The target is the 13 kDa ribonucleoprotein-associated protein.

Target sequence: MSAPNPKAFPLADAALTQQILDVVQQAANLRQLKKGANEATKTLNRGISEFIIMAADCEPIEILLHLPLLCEDKNVPYVFVPSRVALGRACGVSRPVIAASITTNDASAIKTQIYAVKDKIETLLI

Starting nanobody, numbered sequentially along the chain: QVQLVESGGGLVQAEGSLRLSCLVSGDFSSIYAMGWYRQAPGKQREFVARISRYGNIRYADSVRGRFTISKDNSKKTLYLQMGSLQPEDTAVYYCRLLYYRPYWGQGTQVTVSS

Computed backbone of the complex, before any changes:
Amino acid sequence: MSAPNPKAFPLADAALTQQILDVVQQAANLRQLKKGANEATKTLNRGISEFIIMAADCEPIEILLHLPLLCEDKNVPYVFVPSRVALGRACGVSRPVIAASITTNDASAIKTQIYAVKDKIETLLI
Amino acid sequence: QVQLVESGGGLVQAEGSLRLSCLVSGDFSSIYAMGWYRQAPGKQREFVARISRYGNIRYADSVRGRFTISKDNSKKTLYLQMGSLQPEDTAVYYCRLLYYRPYWGQGTQVTVSS
């Protein structure tokens, strides 16, 4: 992996990336995940997104850049991970995924893990 | 590229008011969000207030009700009206502009005396 696109802000480091991908996989298993840029947009507009994950190696990255804008407007944390292939695997599909949304569930078994990731992402957004 | 120039800092007595300005050069229409952060000596930079491109506003709990963020798109200027100032508000205040990534101004010092 070479240097990522500077427009992919904020970019998770390796440790945070692994933590994010683990939460994505668990959210997929619990049906608390929406895959794709269009589905992520819908969750933001509906107010049901906990945070948004995007892939920094999306080409062209401009197809994702409405998501950071909408997240800032909706006060939803967002983060880039380096690889759309890795994100796709975490989502439980065999193809790349360029964006995903963790959806709100107050009774979720992974609520603590989701909040831990949200806190770390918010530190990066400074 | 985008450049930010803050002004309006200074020394003020407790319970006083100041208005900070941040003049933005460059493409103002593409900005995702704008905001104010502050850093007191020996502390981490902390969030104060933010306004999104669409006008949604958020404040830190410590300043809610005392500070007002606004913008003037025609003047390419972000404002922070600070009221009921306390010594704890003493800090360097930074304008922050998010356009793909964060851009920061040079900062303006606000000092609140007892």

All structures and binding outcomes described here are computed, and none has been measured.

Problem: The first trial changes the nanobody's Y to G at position 32 in CDR1 and R to I at position 96 in CDR3. Y32 rests on the target's helical P68 and L69, while R96 hydrogen-bonds to the backbone of target L125. How does the design fare?

Solution: The pair is predicted to be strongly deleterious, leaving no reliable binding arrangement. Glycine offers no side chain and isoleucine cannot replace arginine's hydrogen bond, so either loss could be responsible.

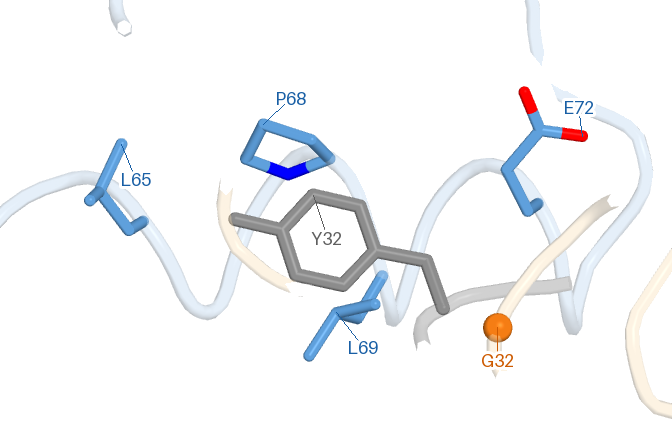
Y to G at position 32 beside target P68 and L69, with the old side chain gray, the new one orange and target residues blue. The close-ups each come from a single predicted structure, whose polar contacts are dashed; the text counts only contacts that most of the models share.

Problem: R50 in CDR2 forms a salt bridge with target E72 and a hydrogen bond with N75, and L98 in CDR3 touches target F9 and E72. What follows from R to S at position 50 and L to F at position 98?

Solution: The calculation disfavors them. F98 keeps leucine's contacts and adds target Y78, but S50 makes no lasting contact. The lost polar interactions probably outweigh the added packing.

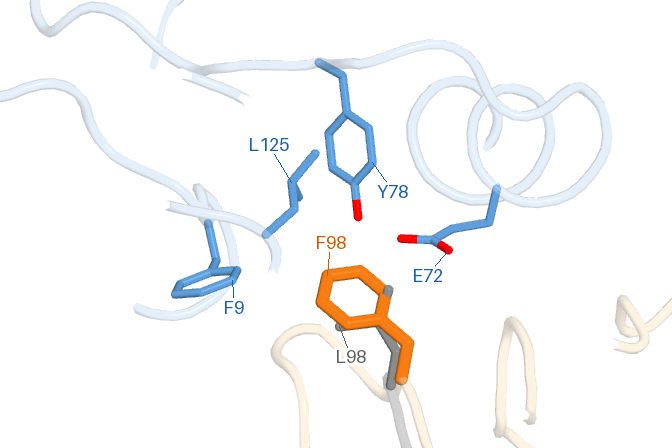
L to F at position 98, with target F9, E72 and Y78.

Problem: Y32 covers target P68 and L69, and Y100 in CDR3 lies against target K7 and L65. What about Y to S at position 32 with Y to N at position 100?

Solution: This is predicted to be severely damaging, and the model cannot place the nanobody with confidence. Small polar side chains likely cover too little of these largely nonpolar surfaces.

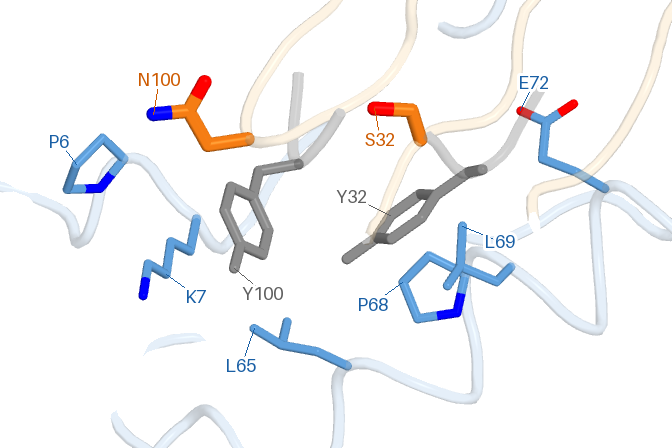
Y to S at position 32 and Y to N at position 100, near target K7, L65, P68 and L69.

Problem: Next come Y to R at position 32, over target P68 and L69, and N to D at position 56, where CDR2 hydrogen-bonds to the side chain and backbone of target D73. What is the effect?

Solution: The variant is heavily disfavored by the calculation and has no dependable pose. D56 would bring a negative charge up to D73, a plausible cause, though the substitutions are not tested separately.

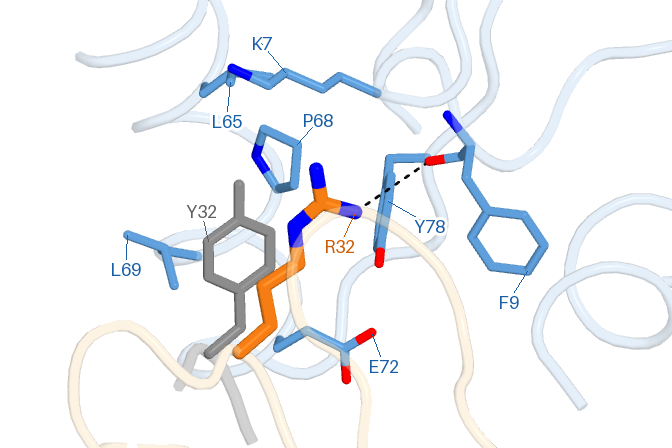
Y to R at position 32, with target K7, F9, P68, L69 and Y78.

Problem: This trial combines Y to F at position 32, Y to K at position 100 and R to L at position 101. The old residues touch target P68 and L69, K7 and L65, and F9, respectively. What happens?

Solution: The set is predicted to be highly deleterious, with no trustworthy complex. Phenylalanine preserves the ring at 32, so suspicion falls on CDR3, where K100 may repel target K7.

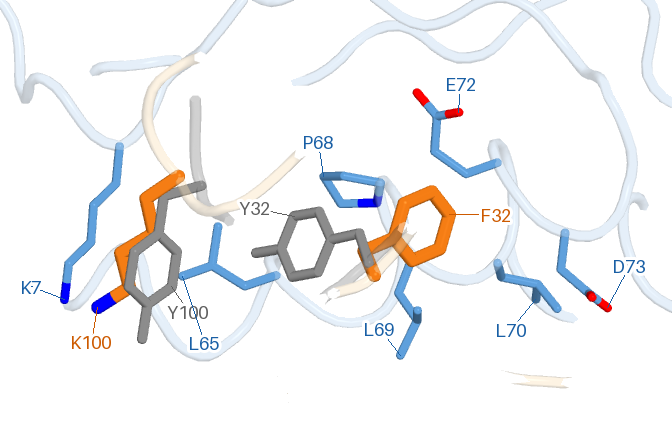
Y to F at position 32 and Y to K at position 100, overlaid on the earlier pose near target K7, L65, P68 and L69.

Problem: L98 meets target F9 and E72, and Y100 meets target K7 and L65. How do L to K at position 98 and Y to E at position 100 compare?

Solution: The calculation strongly disfavors them and settles on no clear pose. Although the charges look complementary to E72 and K7, nonpolar packing against F9 and L65 may matter more.

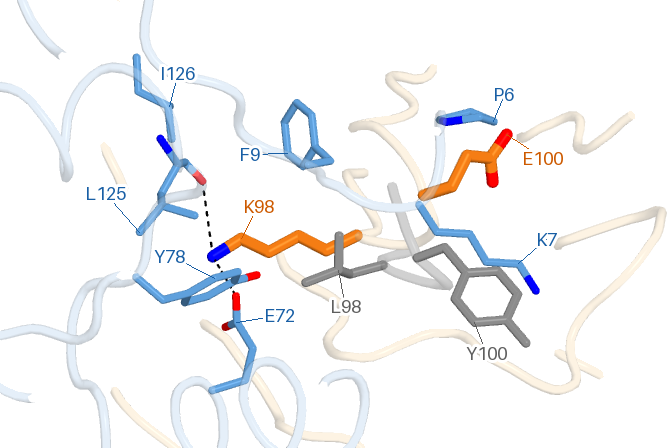
L to K at position 98 and Y to E at position 100, near target K7, F9 and E72.

Problem: In CDR3, R96 bonds to the target's L125 backbone, Y100 touches K7 and L65, and P102 sits against F9. What comes of R to F at position 96, Y to L at position 100 and P to D at position 102?

Solution: Together they are predicted to be very damaging, and the placement becomes uncertain. A hydrogen bond, an aromatic ring and a rigid proline all go at once, so the cause is unresolved.

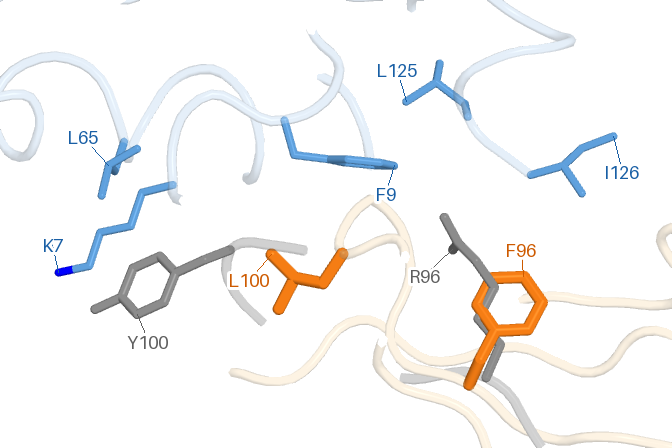
R to F at position 96 and Y to L at position 100, overlaid on the earlier pose near target K7, L65 and L125.

Problem: R50 engages target E72 and N75, while P102 contacts target F9. What do R to Y at position 50 and P to A at position 102 do?

Solution: A sharply deleterious effect is predicted, without a credible docked structure. Tyrosine cannot form the salt bridge, and alanine may loosen CDR3.

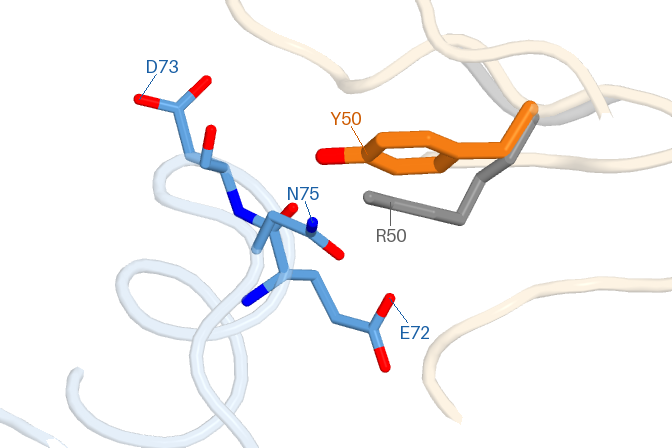
R to Y at position 50, overlaid on the earlier pose near target E72, D73 and N75.

Problem: R to Y at position 50 now joins Y to F at position 54 and Y to R at position 100. R50 bonds to target E72 and N75, CDR2's Y54 lies on target L69 and D73, and Y100 on target K7 and L65. What results?

Solution: The trio is strongly disfavored by the calculation, which finds no reliable pose. The missing salt bridge and a positive charge beside K7 are likelier causes than the lost hydroxyl at 54.

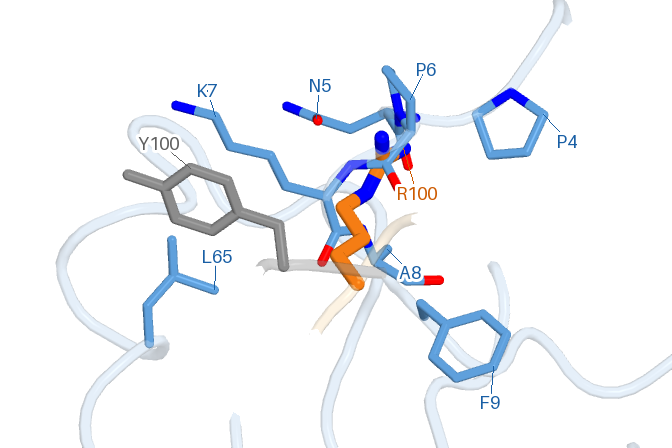
Y to R at position 100, overlaid on the earlier pose near target K7, F9 and L65.

Problem: A33 in CDR1 touches target E72, L98 touches F9 and E72, and Y100 touches K7 and L65. How does the model treat A to D at position 33, L to F at position 98 and Y to V at position 100?

Solution: It predicts severe damage and cannot dock the variant convincingly. F98 fitted earlier, which points toward D33 repelling E72 or V100 being too small.

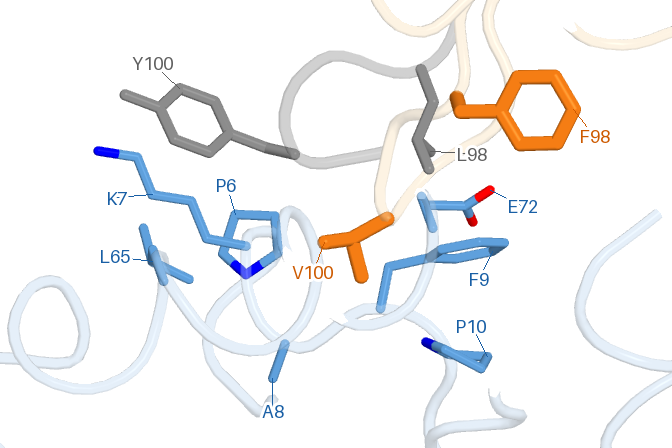
L to F at position 98 and Y to V at position 100, overlaid on the earlier pose near target K7, F9, L65 and E72.

Problem: A33 sits against target E72, and P102 against target F9. What is the effect of A to F at position 33 and P to W at position 102?

Solution: They are predicted to be highly deleterious, with no well-defined complex. Large rings may not fit where compact residues already reach the target.

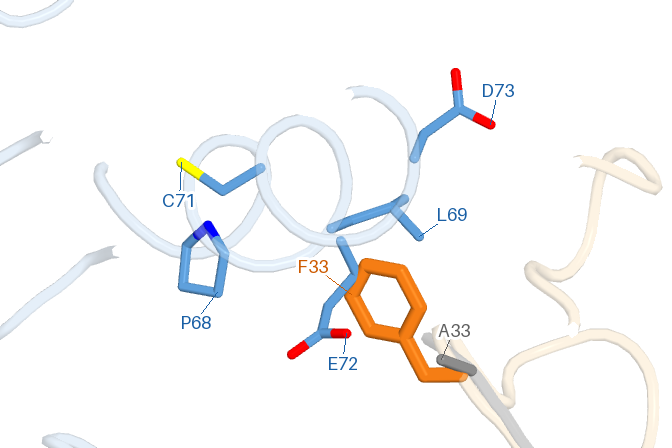
A to F at position 33, overlaid on the earlier pose near target L69, E72 and D73.

Problem: S52 and N56 in CDR2 both hydrogen-bond to target D73. What happens with S to R at position 52 and N to Y at position 56?

Solution: The calculation heavily disfavors the pair and leaves its position uncertain. Arginine could attract D73, but these bulky side chains probably disrupt the close hydrogen bonding.

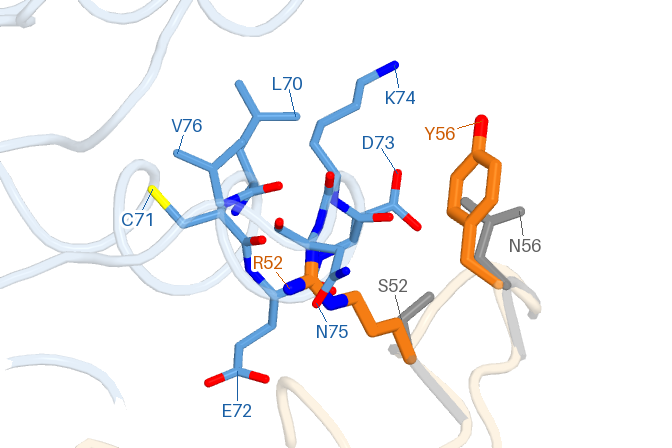
S to R at position 52 and N to Y at position 56, overlaid on the earlier pose near target D73, K74 and N75.

Problem: Y32 rests on target P68 and L69, and S52 and N56 bond to target D73. What about Y to F at position 32, S to G at position 52 and N to S at position 56?

Solution: This trial is predicted to be damaging, so the starting design remains the current lead. F32 keeps its packing and S56 preserves the bonds to D73, but G52 only grazes that residue. Losing the hydrogen bond from 52 is the likeliest cost.

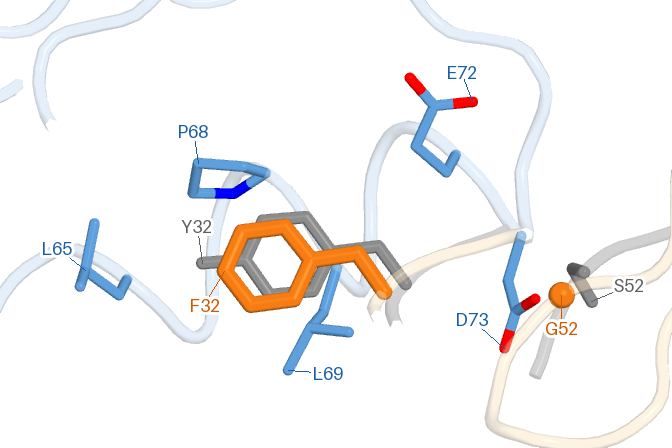
Y to F at position 32 and S to G at position 52, near target P68, L69 and D73.

Problem: S30 in CDR1 has no consistent target contact, A33 touches target E72, and R53 in CDR2 leans on target L69. What follows from S to Y at position 30, A to S at position 33 and R to S at position 53?

Solution: The combination is predicted to be beneficial and becomes the current lead. Y30 reaches L69 as S53 largely withdraws from it, and S33 adds a hydrogen bond to E72. Elsewhere, framework R45 meets target I126 and N56 nestles against D73. The new ring and hydroxyl plausibly help, though neither is isolated.

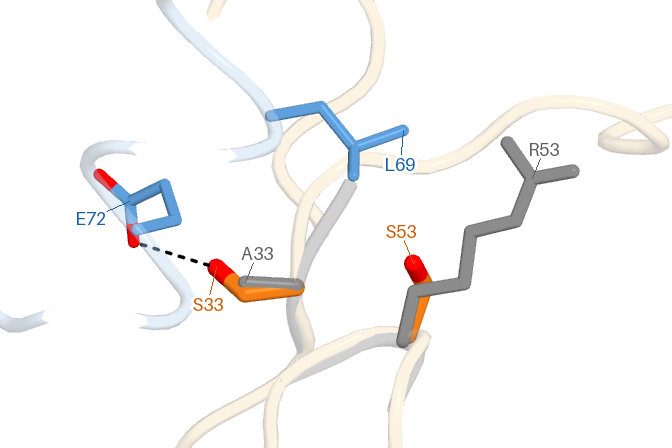
A to S at position 33 and R to S at position 53, with target L69 and E72.

Problem: In the current lead, CDR1's I31 just brushes target L69, and Y54 lies on target L69 and D73. How do I to F at position 31 and Y to F at position 54 fare?

Solution: The calculation favors them, and both are carried forward. The contacts are essentially unchanged and do not explain the gain.

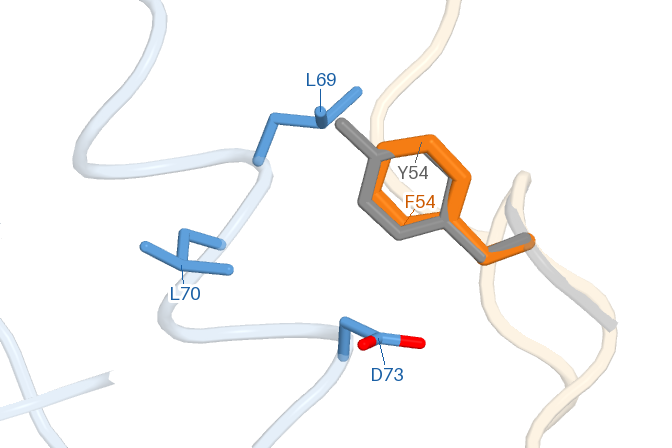
Y to F at position 54, with target L69, L70 and D73.

Problem: Y32 now touches target P68, L69 and E72, while Y99 in CDR3 has no stable target contact. What do Y to R at position 32 and Y to R at position 99 bring?

Solution: They are predicted to be advantageous, and both are kept. R32 still covers P68 and L69, lies against target Y78, and hydrogen-bonds to Y78 and the backbones of target K7 and F9. Y30 also reaches target L65, while R99 stays unengaged. R32's new bonds likely drive the gain, although R99 may act indirectly. The earlier setback with R32 may therefore reflect its partner D56 or the different background.

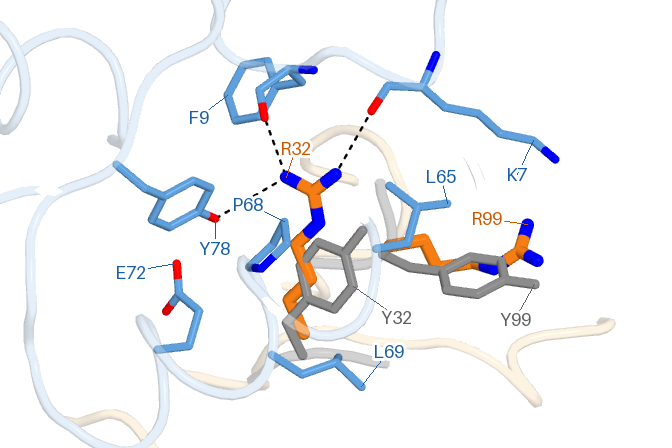
Y to R at positions 32 and 99, with target K7, F9, P68, L69 and Y78.

This design is the best overall, predicted to be far better than the start and to form a confidently modelled interface.

Final sequence: QVQLVESGGGLVQAEGSLRLSCLVSGDFSYFRSMGWYRQAPGKQREFVARISSFGNIRYADSVRGRFTISKDNSKKTLYLQMGSLQPEDTAVYYCRLLRYRPYWGQGTQVTVSS

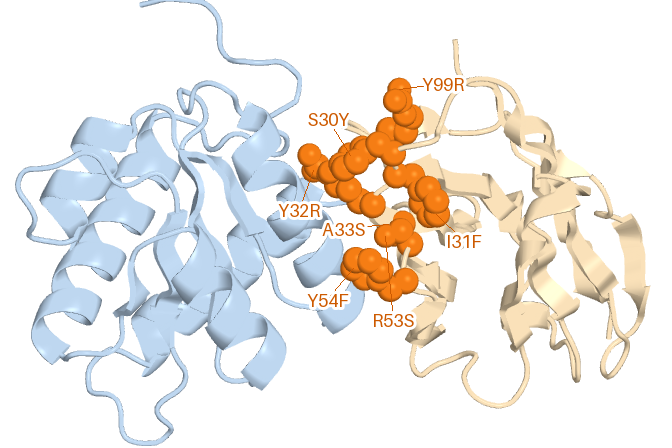
The final complex, with the target pale blue, the nanobody pale orange and side chains that differ from the start as orange spheres.

The predictions favor covering the target's nonpolar helical patch of L65, P68, L69 and L70 with aromatic rings at nanobody positions 30 and 54 and a long arginine at 32, whose tip can bond to the K7 and F9 backbones and Y78. Around the target's acidic E72 and D73, they favor R50 for a salt bridge and compact hydrogen-bond donors at 33, 52 and 56.

In CDR3, the favored designs keep R96 for the target's L125 backbone, L98 and P102 against F9, and Y100 against K7 and L65. Every variant replacing Y100 is strongly disfavored, though always alongside other substitutions.

With that same caveat, the predictions argue against acidic or bulky residues at 33 and 56, arginine or glycine at 52, tiny side chains at 32, and giving up the salt bridge at 50.